# A nanobody against SPH13, side chain by side chain

Let's begin with a tryptophan. It sits in a loop, third from the end of our target, S-protein homolog 13 (SPH13) of Arabidopsis thaliana, and our binder, a 122-residue nanobody, gathers around it. Every structure and outcome here is computed rather than measured.

Our target: GRLELKNEISGVASVRKAKLAVRCWSNEDDLGWNMLKPKQSRIWKFTTMNMWPFQKTEFRCQFRSGFGTTNEDVVTVFSVKDGFRKQCGVGGDECFWVAKRDGFYLRRIVKDGGGDSRKKYVDVLKSKWVWKW

Our starting nanobody: QVQLQESGGGLVQAGGSLRLSCAASGFTFGEYIMGWYRQAPGKEREFVAAISTNDDTTYADSVKGRFTISRDNAKNTVYLQMNSLKPEDTAVYYCATMNWDFEDWEYKFDHWGQGTQVTVSS

Computed backbone of the complex, before any changes:
Amino acid sequence: GRLELKNEISGVASVRKAKLAVRCWSNEDDLGWNMLKPKQSRIWKFTTMNMWPFQKTEFRCQFRSGFGTTNEDVVTVFSVKDGFRKQCGVGGDECFWVAKRDGFYLRRIVKDGGGDSRKKYVDVLKSKWVWKW
Amino acid sequence: QVQLQESGGGLVQAGGSLRLSCAASGFTFGEYIMGWYRQAPGKEREFVAAISTNDDTTYADSVKGRFTISRDNAKNTVYLQMNSLKPEDTAVYYCATMNWDFEDWEYKFDHWGQGTQVTVSS
């Protein structure tokens, strides 16, 4: 499987407003806070070796932008569960999330033109940026 | 240069109302989370209210239901309507921007004004 988080925050007066803070963890590891610059991605690749008891791969993240946070403070961005993977689009083994100026989106691949050129995407809003104390 | 100018403070009797204004310049106002904090003599600064770029609001428990934050992006201005004022609300009130700090990994007040005094008499 593959998980990508991309920062596409743009149309802002300064680069500082376009930076995104991300803290992600799995069941075993907390990766801590990291900064994504505009247009930067963080990519995780993992095997789908679903052998009991090691079948519980789940990634959760927190996001902090210059415009706020996601409505749910902790967002599940990847899970090995079939119901979750189907949300990521055709194939279901790759999940692609995009931060934009107005919010946080799931980018679903809906048509693959053989390789990476000519891919078709639908961006589904998951949360506007909100302010929570 | 970033400038925040508070106004509307003064002396008011308990139970009264005041409306604070904060005029902003030197930055793209609509891109910033705006907030108010206050500081009474001998006390640490206290969060009062914040308003996001999407007009979502958050209030300290001590002011919830009595104070209302709003913004007018066309006028680059944020407001604090303060009703049912109590002597405990006496403080200097500061308007501020907030941004995420990538060294300390927390939201912090980024720029702030000089403040406006609010005094509530019993």
């Amino acid at each position: 499987g593959r998980l990508e988080l991309k920062n596409e925050i743009s149309g802002v007066a300064s680069v500082r407003k376009a930076k995104l803070a991300v803290r992600c963890w799995s069941n075993e590891d907390d990766l801590g806070w990291n900064m994504l610059k505009p247009k930067q991605s963080r990519i995780w690749k993992f095997t789908t070796m679903n052998m009991w008891p090691f079948q519980k791969t789940e990634f959760r993240c927190q996001f902090r932008s210059g415009f706020g946070t996601t409505n749910e403070d902790v967002v599940t961005v990847f899970s090995v569960k079939d119901g979750f993977r189907k949300q990521c689009g055709v194939g279901g083994d790759e999940c692609f999330w995009v931060a934009k100026r107005d919010g946080f989106y799931l980018r679903r691949i809906v048509k693959d033109g053989g390789g990476d050129s000519r891919k078709k995407y639908v961006d589904v809003l998951k949360s506007k940026w909100v302010w929570k104390w | 240069q970033v400038q925040l100018q508070e106004s509307g403070g003064g002396l008011v009797q308990a139970g009264g109302s005041l409306r604070l204004s904060c005029a902003a310049s030197g930055f793209t106002f609509g891109e910033y989370i705006m907030g108010w904090y206050r500081q009474a003599p001998g006390k640490e600064r206290e969060f009062v209210a914040a308003i996001s770029t999407n007009d979502d609001t958050t209030y300290a428990d001590s002011v919830k239901g009595r104070f209302t934050i709003s913004r007018d992006n066309a006028k680059n201005t944020v407001y604090l309507q303060m009703n049912s004022l109590k002597p405990e609300d006496t403080a200097v009130y500061y308007c501020a921007t907030m941004n995420w700090d990538f060294e300390d990994w927390e939201y912090k007040f980024d720029h702030w004004g000089q403040g406006t005094q609010v005094t509530v008499s019993s």

Numbering runs sequentially along each chain, with no antibody scheme, so that tryptophan is target Trp131. Each round edits the best design so far, the incumbent.

## CDR3 and its neighbours

Round one is Asp110→Tyr, in the binder's CDR3 loop. Per the model, it probably leaves recognition of the target intact. The aspartate forms a salt bridge with target Arg16, which tyrosine only grazes. Binder Glu31 leaves target Val12 and Ala13 to pair with that arginine, perhaps compensating. We keep the starting design.

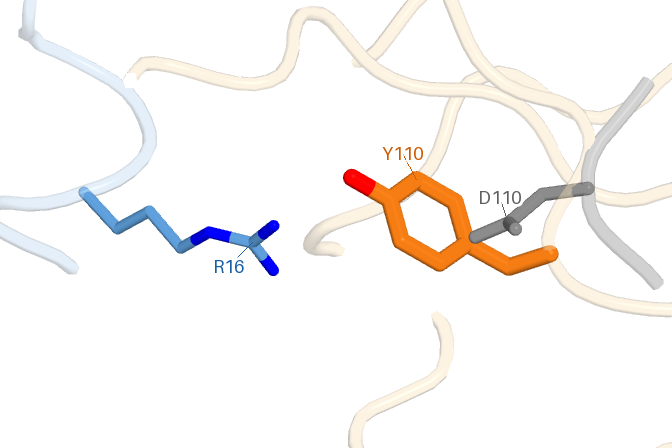
Asp110→Tyr near target Arg16, with the old binder overlaid on the new pose, the old side chain gray, the new orange and the target blue. In every panel, a dashed line is a polar contact in that particular model; the description keeps to bonds found in a majority of the models.

Round two is Met98→Ile, also in CDR3. If this edit were made, predicted binding would be greatly improved. Methionine rests against target Trp131; isoleucine reaches Trp133 too. Its stiffer, branched shape may fit these rings better, although the extra contact comes and goes in later structures. Ile98 joins the incumbent.

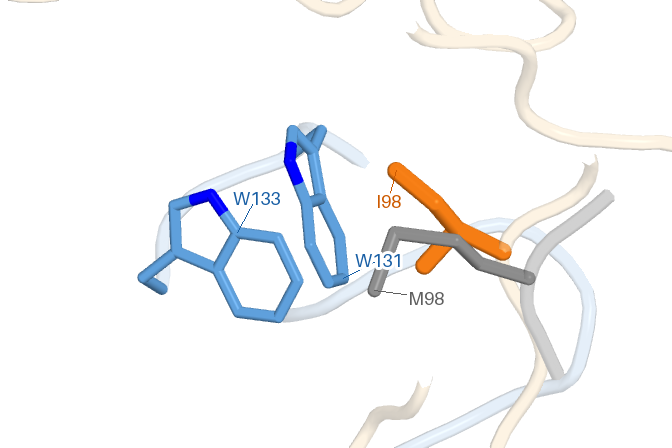
Met98→Ile beside target Trp131 and Trp133.

## The target's tail and Arg101

Round three is Gly30→Arg + Thr58→Met, in CDR1 and CDR2. The variant is predicted to bind about as tightly as the incumbent. Glycine has no steady partner, and arginine merely brushes the like-charged target Arg101. Methionine lies along target Trp131, Lys132 and Trp133, where threonine only skims Trp131. The edits may cancel, or both may be neutral. Neither is kept.

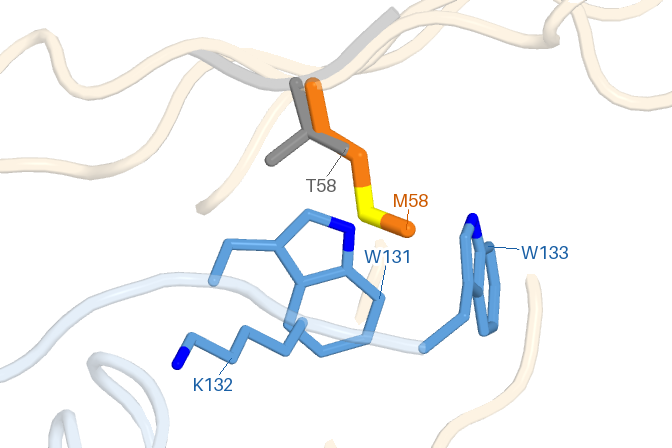
Thr58→Met with target Trp131, Lys132 and Trp133.

Round four, in the same loops, is Gly30→Asp + Asp56→His. According to the model, the pair probably enhances recognition. Previously unengaged, position 30 now makes a salt bridge to target Arg101. Histidine leans on target Val130 as aspartate does, and binder Phe47 gains contact with Trp131. Charge pairing is a plausible reason, but we cannot divide the credit. Both edits carry forward.

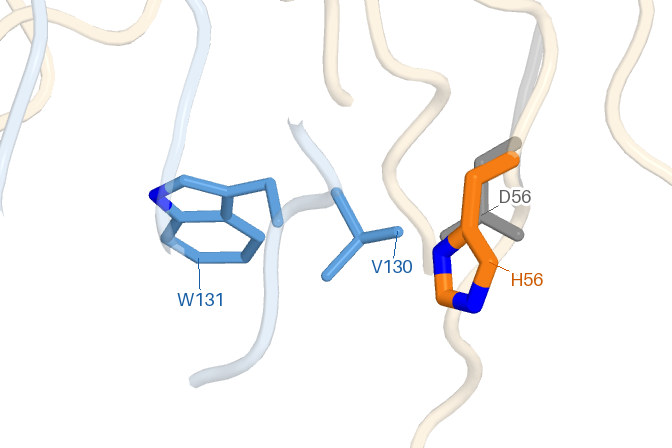
Asp56→His with target Val130 and Trp131.

Round five is His56→Asp + Tyr107→Phe, in CDR2 and CDR3. With these edits, we would expect binding to be severely compromised. Binder Tyr107 nestles among target Arg64, Gly68, Thr69 and Trp131, hydrogen-bonding to the backbone of Ser65 and Gly68. Phenylalanine touches just Trp131 and Trp133, the pose shifts, and position 56 moves from Val130 to Trp133. Since earlier incumbents tolerate Asp56, the missing hydroxyl is a suspect, though it is not tested alone. The incumbent stays.

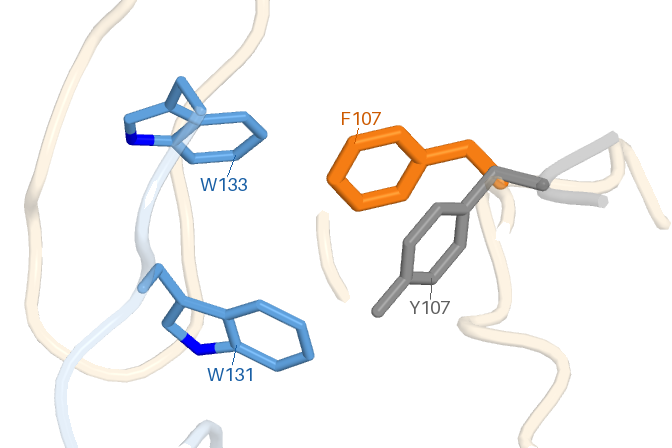
Tyr107→Phe with target Trp131 and Trp133, the old binder overlaid on the new pose.

## Around target Lys17 and Phe67

Round six is Glu31→Lys, in CDR1. The modelled complex holds together far less tightly than the incumbent's. Glutamate sits against target Val12, Ala13 and Phe67, hydrogen-bonds to Ala13's backbone, and bonds to Lys17 through its own backbone. With lysine, the binder cannot be placed reliably. A positive charge plausibly suits this basic neighbourhood poorly. Glu31 remains.

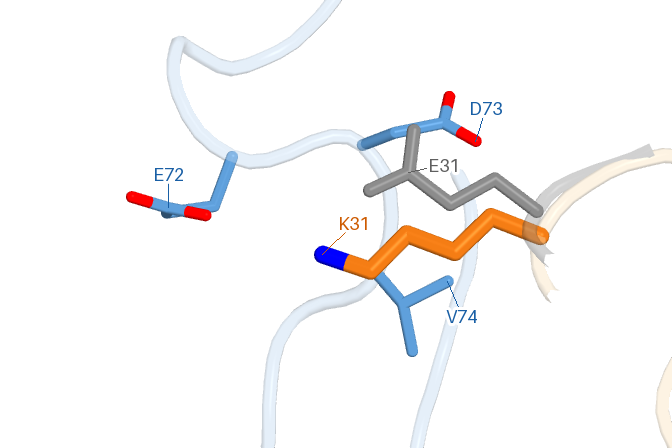
Glu31→Lys with target Glu72, Asp73 and Val74, the old binder overlaid on the new pose.

Round seven spans CDR1 and CDR3: Asp30→Glu + Ile33→Ser + Asn99→Glu. Per the model, this probably impairs recognition badly. Position 30 loses its bridge to target Arg101. Isoleucine spans target Phe67 and Trp131, whereas serine reaches only Trp131, albeit with a hydrogen bond. Position 99 trades a hydrogen bond to target Lys17 for a salt bridge to Arg16. Lost hydrophobic cover may outweigh the new polar bonds, but any of these edits could be responsible. All are dropped.

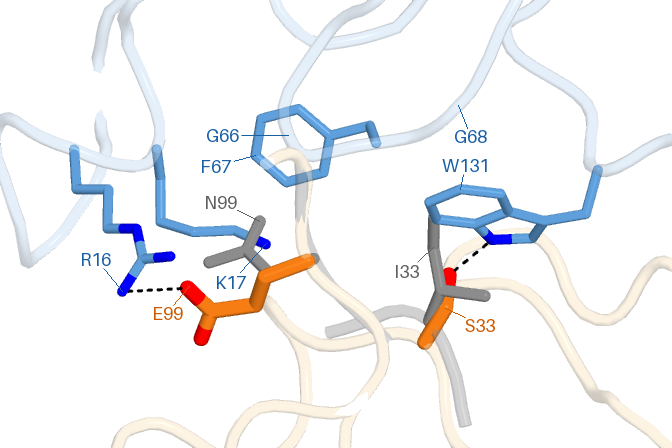
Ile33→Ser + Asn99→Glu among target Arg16, Lys17, Phe67 and Trp131.

Round eight is Asn99→Tyr alone. Were it made, computed binding would suffer heavily. Asparagine lies against target Arg16 and hydrogen-bonds to Lys17. The tyrosine variant has no trustworthy pose, so we can only infer that the ring is too bulky for this polar spot. The incumbent stands.

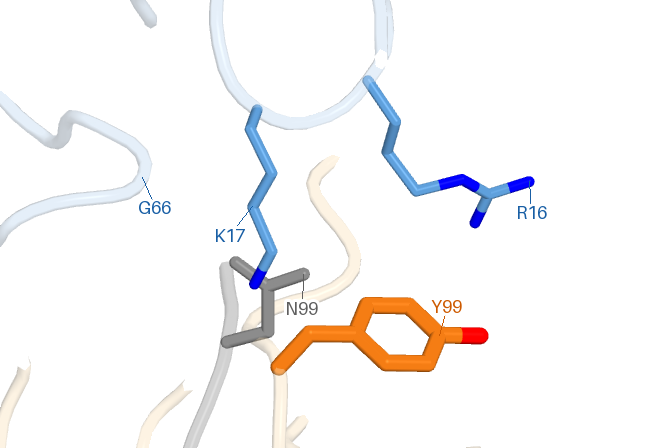
Asn99→Tyr near target Arg16, Lys17 and Gly66.

## The target's strands and their flanking loops

Round nine is Thr28→Tyr + Trp100→Leu + Asp110→Trp, in CDR1 and CDR3. This complex is predicted to be about as tight as the incumbent's. Tyrosine settles onto target Ala13, which threonine hardly reaches. Leucine keeps target Arg64 but releases Ala21 and Trp33. Trp110 finds no steady partner, and the bridges from binder positions 110 and 30 disappear. Added packing, including at binder Thr58 and Trp105, may offset the losses. Nothing carries forward.

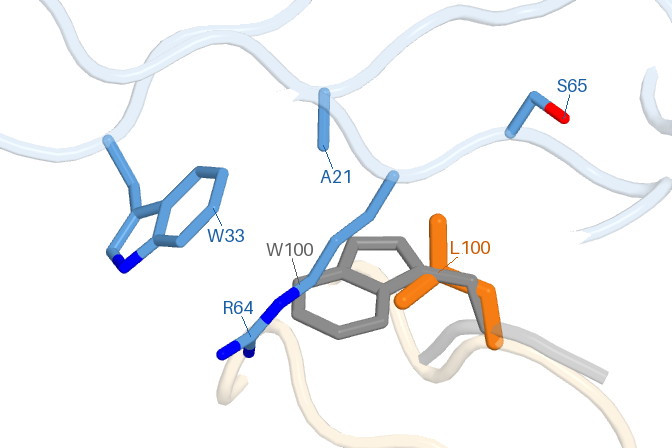
Trp100→Leu with target Ala21, Trp33, Arg64 and Ser65.

Round ten is Thr58→Tyr + Asn99→Asp + Trp100→Phe, in CDR2 and CDR3. The model suggests slightly enhanced recognition. Position 58 exchanges a hydrogen bond to target Trp131's backbone for broad contact with Trp131, Lys132 and Trp133. Position 99 leaves target Arg16, and its hydrogen bond with Lys17 becomes a salt bridge. Phenylalanine keeps target Ala21 and Arg64 but loses Trp33. The tail packing or the charge pair could explain the small gain. All three edits enter the incumbent.

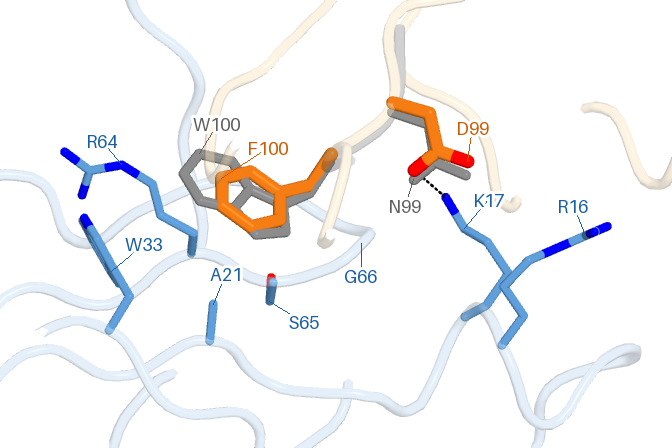
Asn99→Asp + Trp100→Phe among target Arg16, Lys17, Ala21, Trp33 and Arg64.

Round eleven is Asp99→Tyr. If it were made, binding would be expected to fall sharply. The acid that pairs with target Lys17 is gone, and the binder's placement becomes uncertain. Tyrosine also fares poorly against neutral asparagine, so size probably matters beyond the lost charge. We keep Asp99.

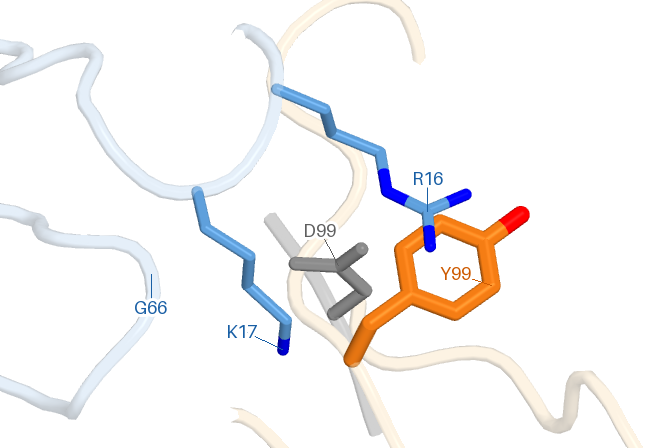
Asp99→Tyr near target Arg16, Lys17 and Gly66.

Round twelve is Phe102→Trp, in CDR3. As modelled, the variant binds about as tightly as the incumbent. Either ring covers target Lys19, Leu20, Ala21 and Met35, so the larger seems to offer little extra. Binder Asp30 and Glu31 lose their bridges to target Arg101 without evident net cost. Phe102 stays.

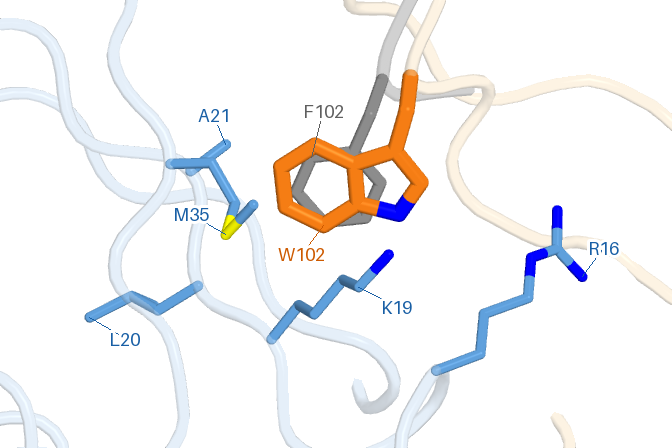
Phe102→Trp with target Lys19, Leu20, Ala21 and Met35.

Round thirteen is Tyr58→Thr + Phe100→Trp + Trp105→Ile, in CDR2 and CDR3. Per the model, recognition is probably much impaired. Threonine retains only target Trp133, while position 100 still meets Ala21 and Arg64. Binder Trp105 spreads over target Ala21, Trp33, Asn34 and Met35; isoleucine reaches just Trp33. CDR1 also loses contact with target Phe67. The first two edits restore residues of an earlier incumbent, which casts suspicion on Ile105 without isolating it. None is kept.

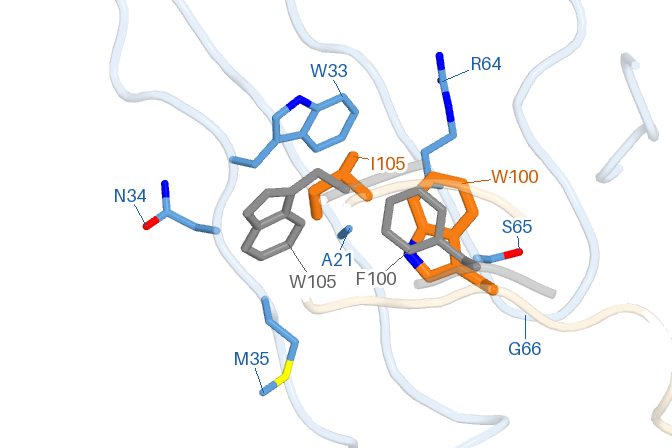
Phe100→Trp + Trp105→Ile with target Ala21, Trp33, Asn34, Met35 and Arg64.

Round fourteen is Trp105→Phe. With this edit, predicted binding would be essentially untouched. The smaller ring keeps target Ala21, Trp33 and Asn34 and gives up Met35, while the bridges to Arg101 again lapse. A flat aromatic face may be enough here. The incumbent is unchanged.

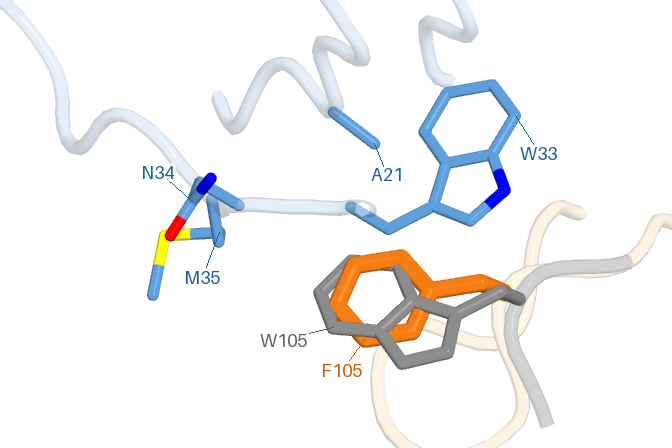
Trp105→Phe with target Ala21, Trp33, Asn34 and Met35.

## The whole interface

The best design overall carries Gly30→Asp + Asp56→His + Thr58→Tyr + Met98→Ile + Asn99→Asp + Trp100→Phe. It is predicted to bind far better than the start, with a confidently modelled interface.

Its sequence: QVQLQESGGGLVQAGGSLRLSCAASGFTFDEYIMGWYRQAPGKEREFVAAISTNDHTYYADSVKGRFTISRDNAKNTVYLQMNSLKPEDTAVYYCATIDFDFEDWEYKFDHWGQGTQVTVSS

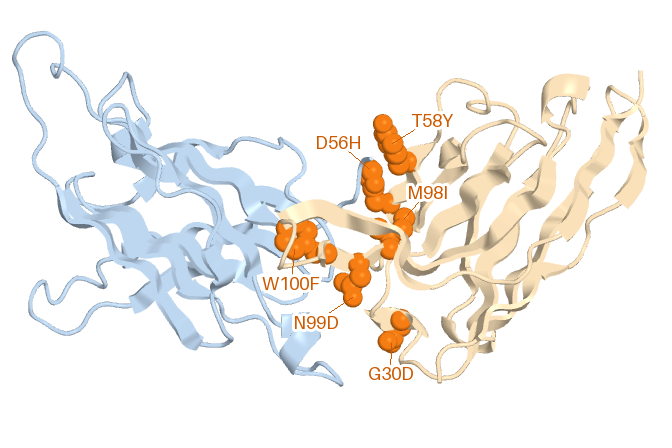
The final complex, target pale blue and binder pale orange, with side chains that differ from the start as orange spheres.

So what does SPH13 want from a binder? The predictions favor hydrophobic cover for its tail tryptophans, most clearly isoleucine at binder position 98, in the company of Ile33, Phe47 and Tyr58. Across the target's strands, they accept either phenylalanine or tryptophan at binder positions 100, 102 and 105, and position 100 even takes leucine alongside other edits.

Near target Lys17, they favor glutamate at binder position 31 and a short polar side chain, aspartate or asparagine, at 99. Binder Asp30 can pair with target Arg101, though that bridge looks dispensable, as does the one from position 110.

They argue against lysine at 31 and tyrosine at 99. More tentatively, because those edits come in groups, they favor keeping the hydrophobic bulk at 33, the ring at 105 and the hydroxyl of Tyr107.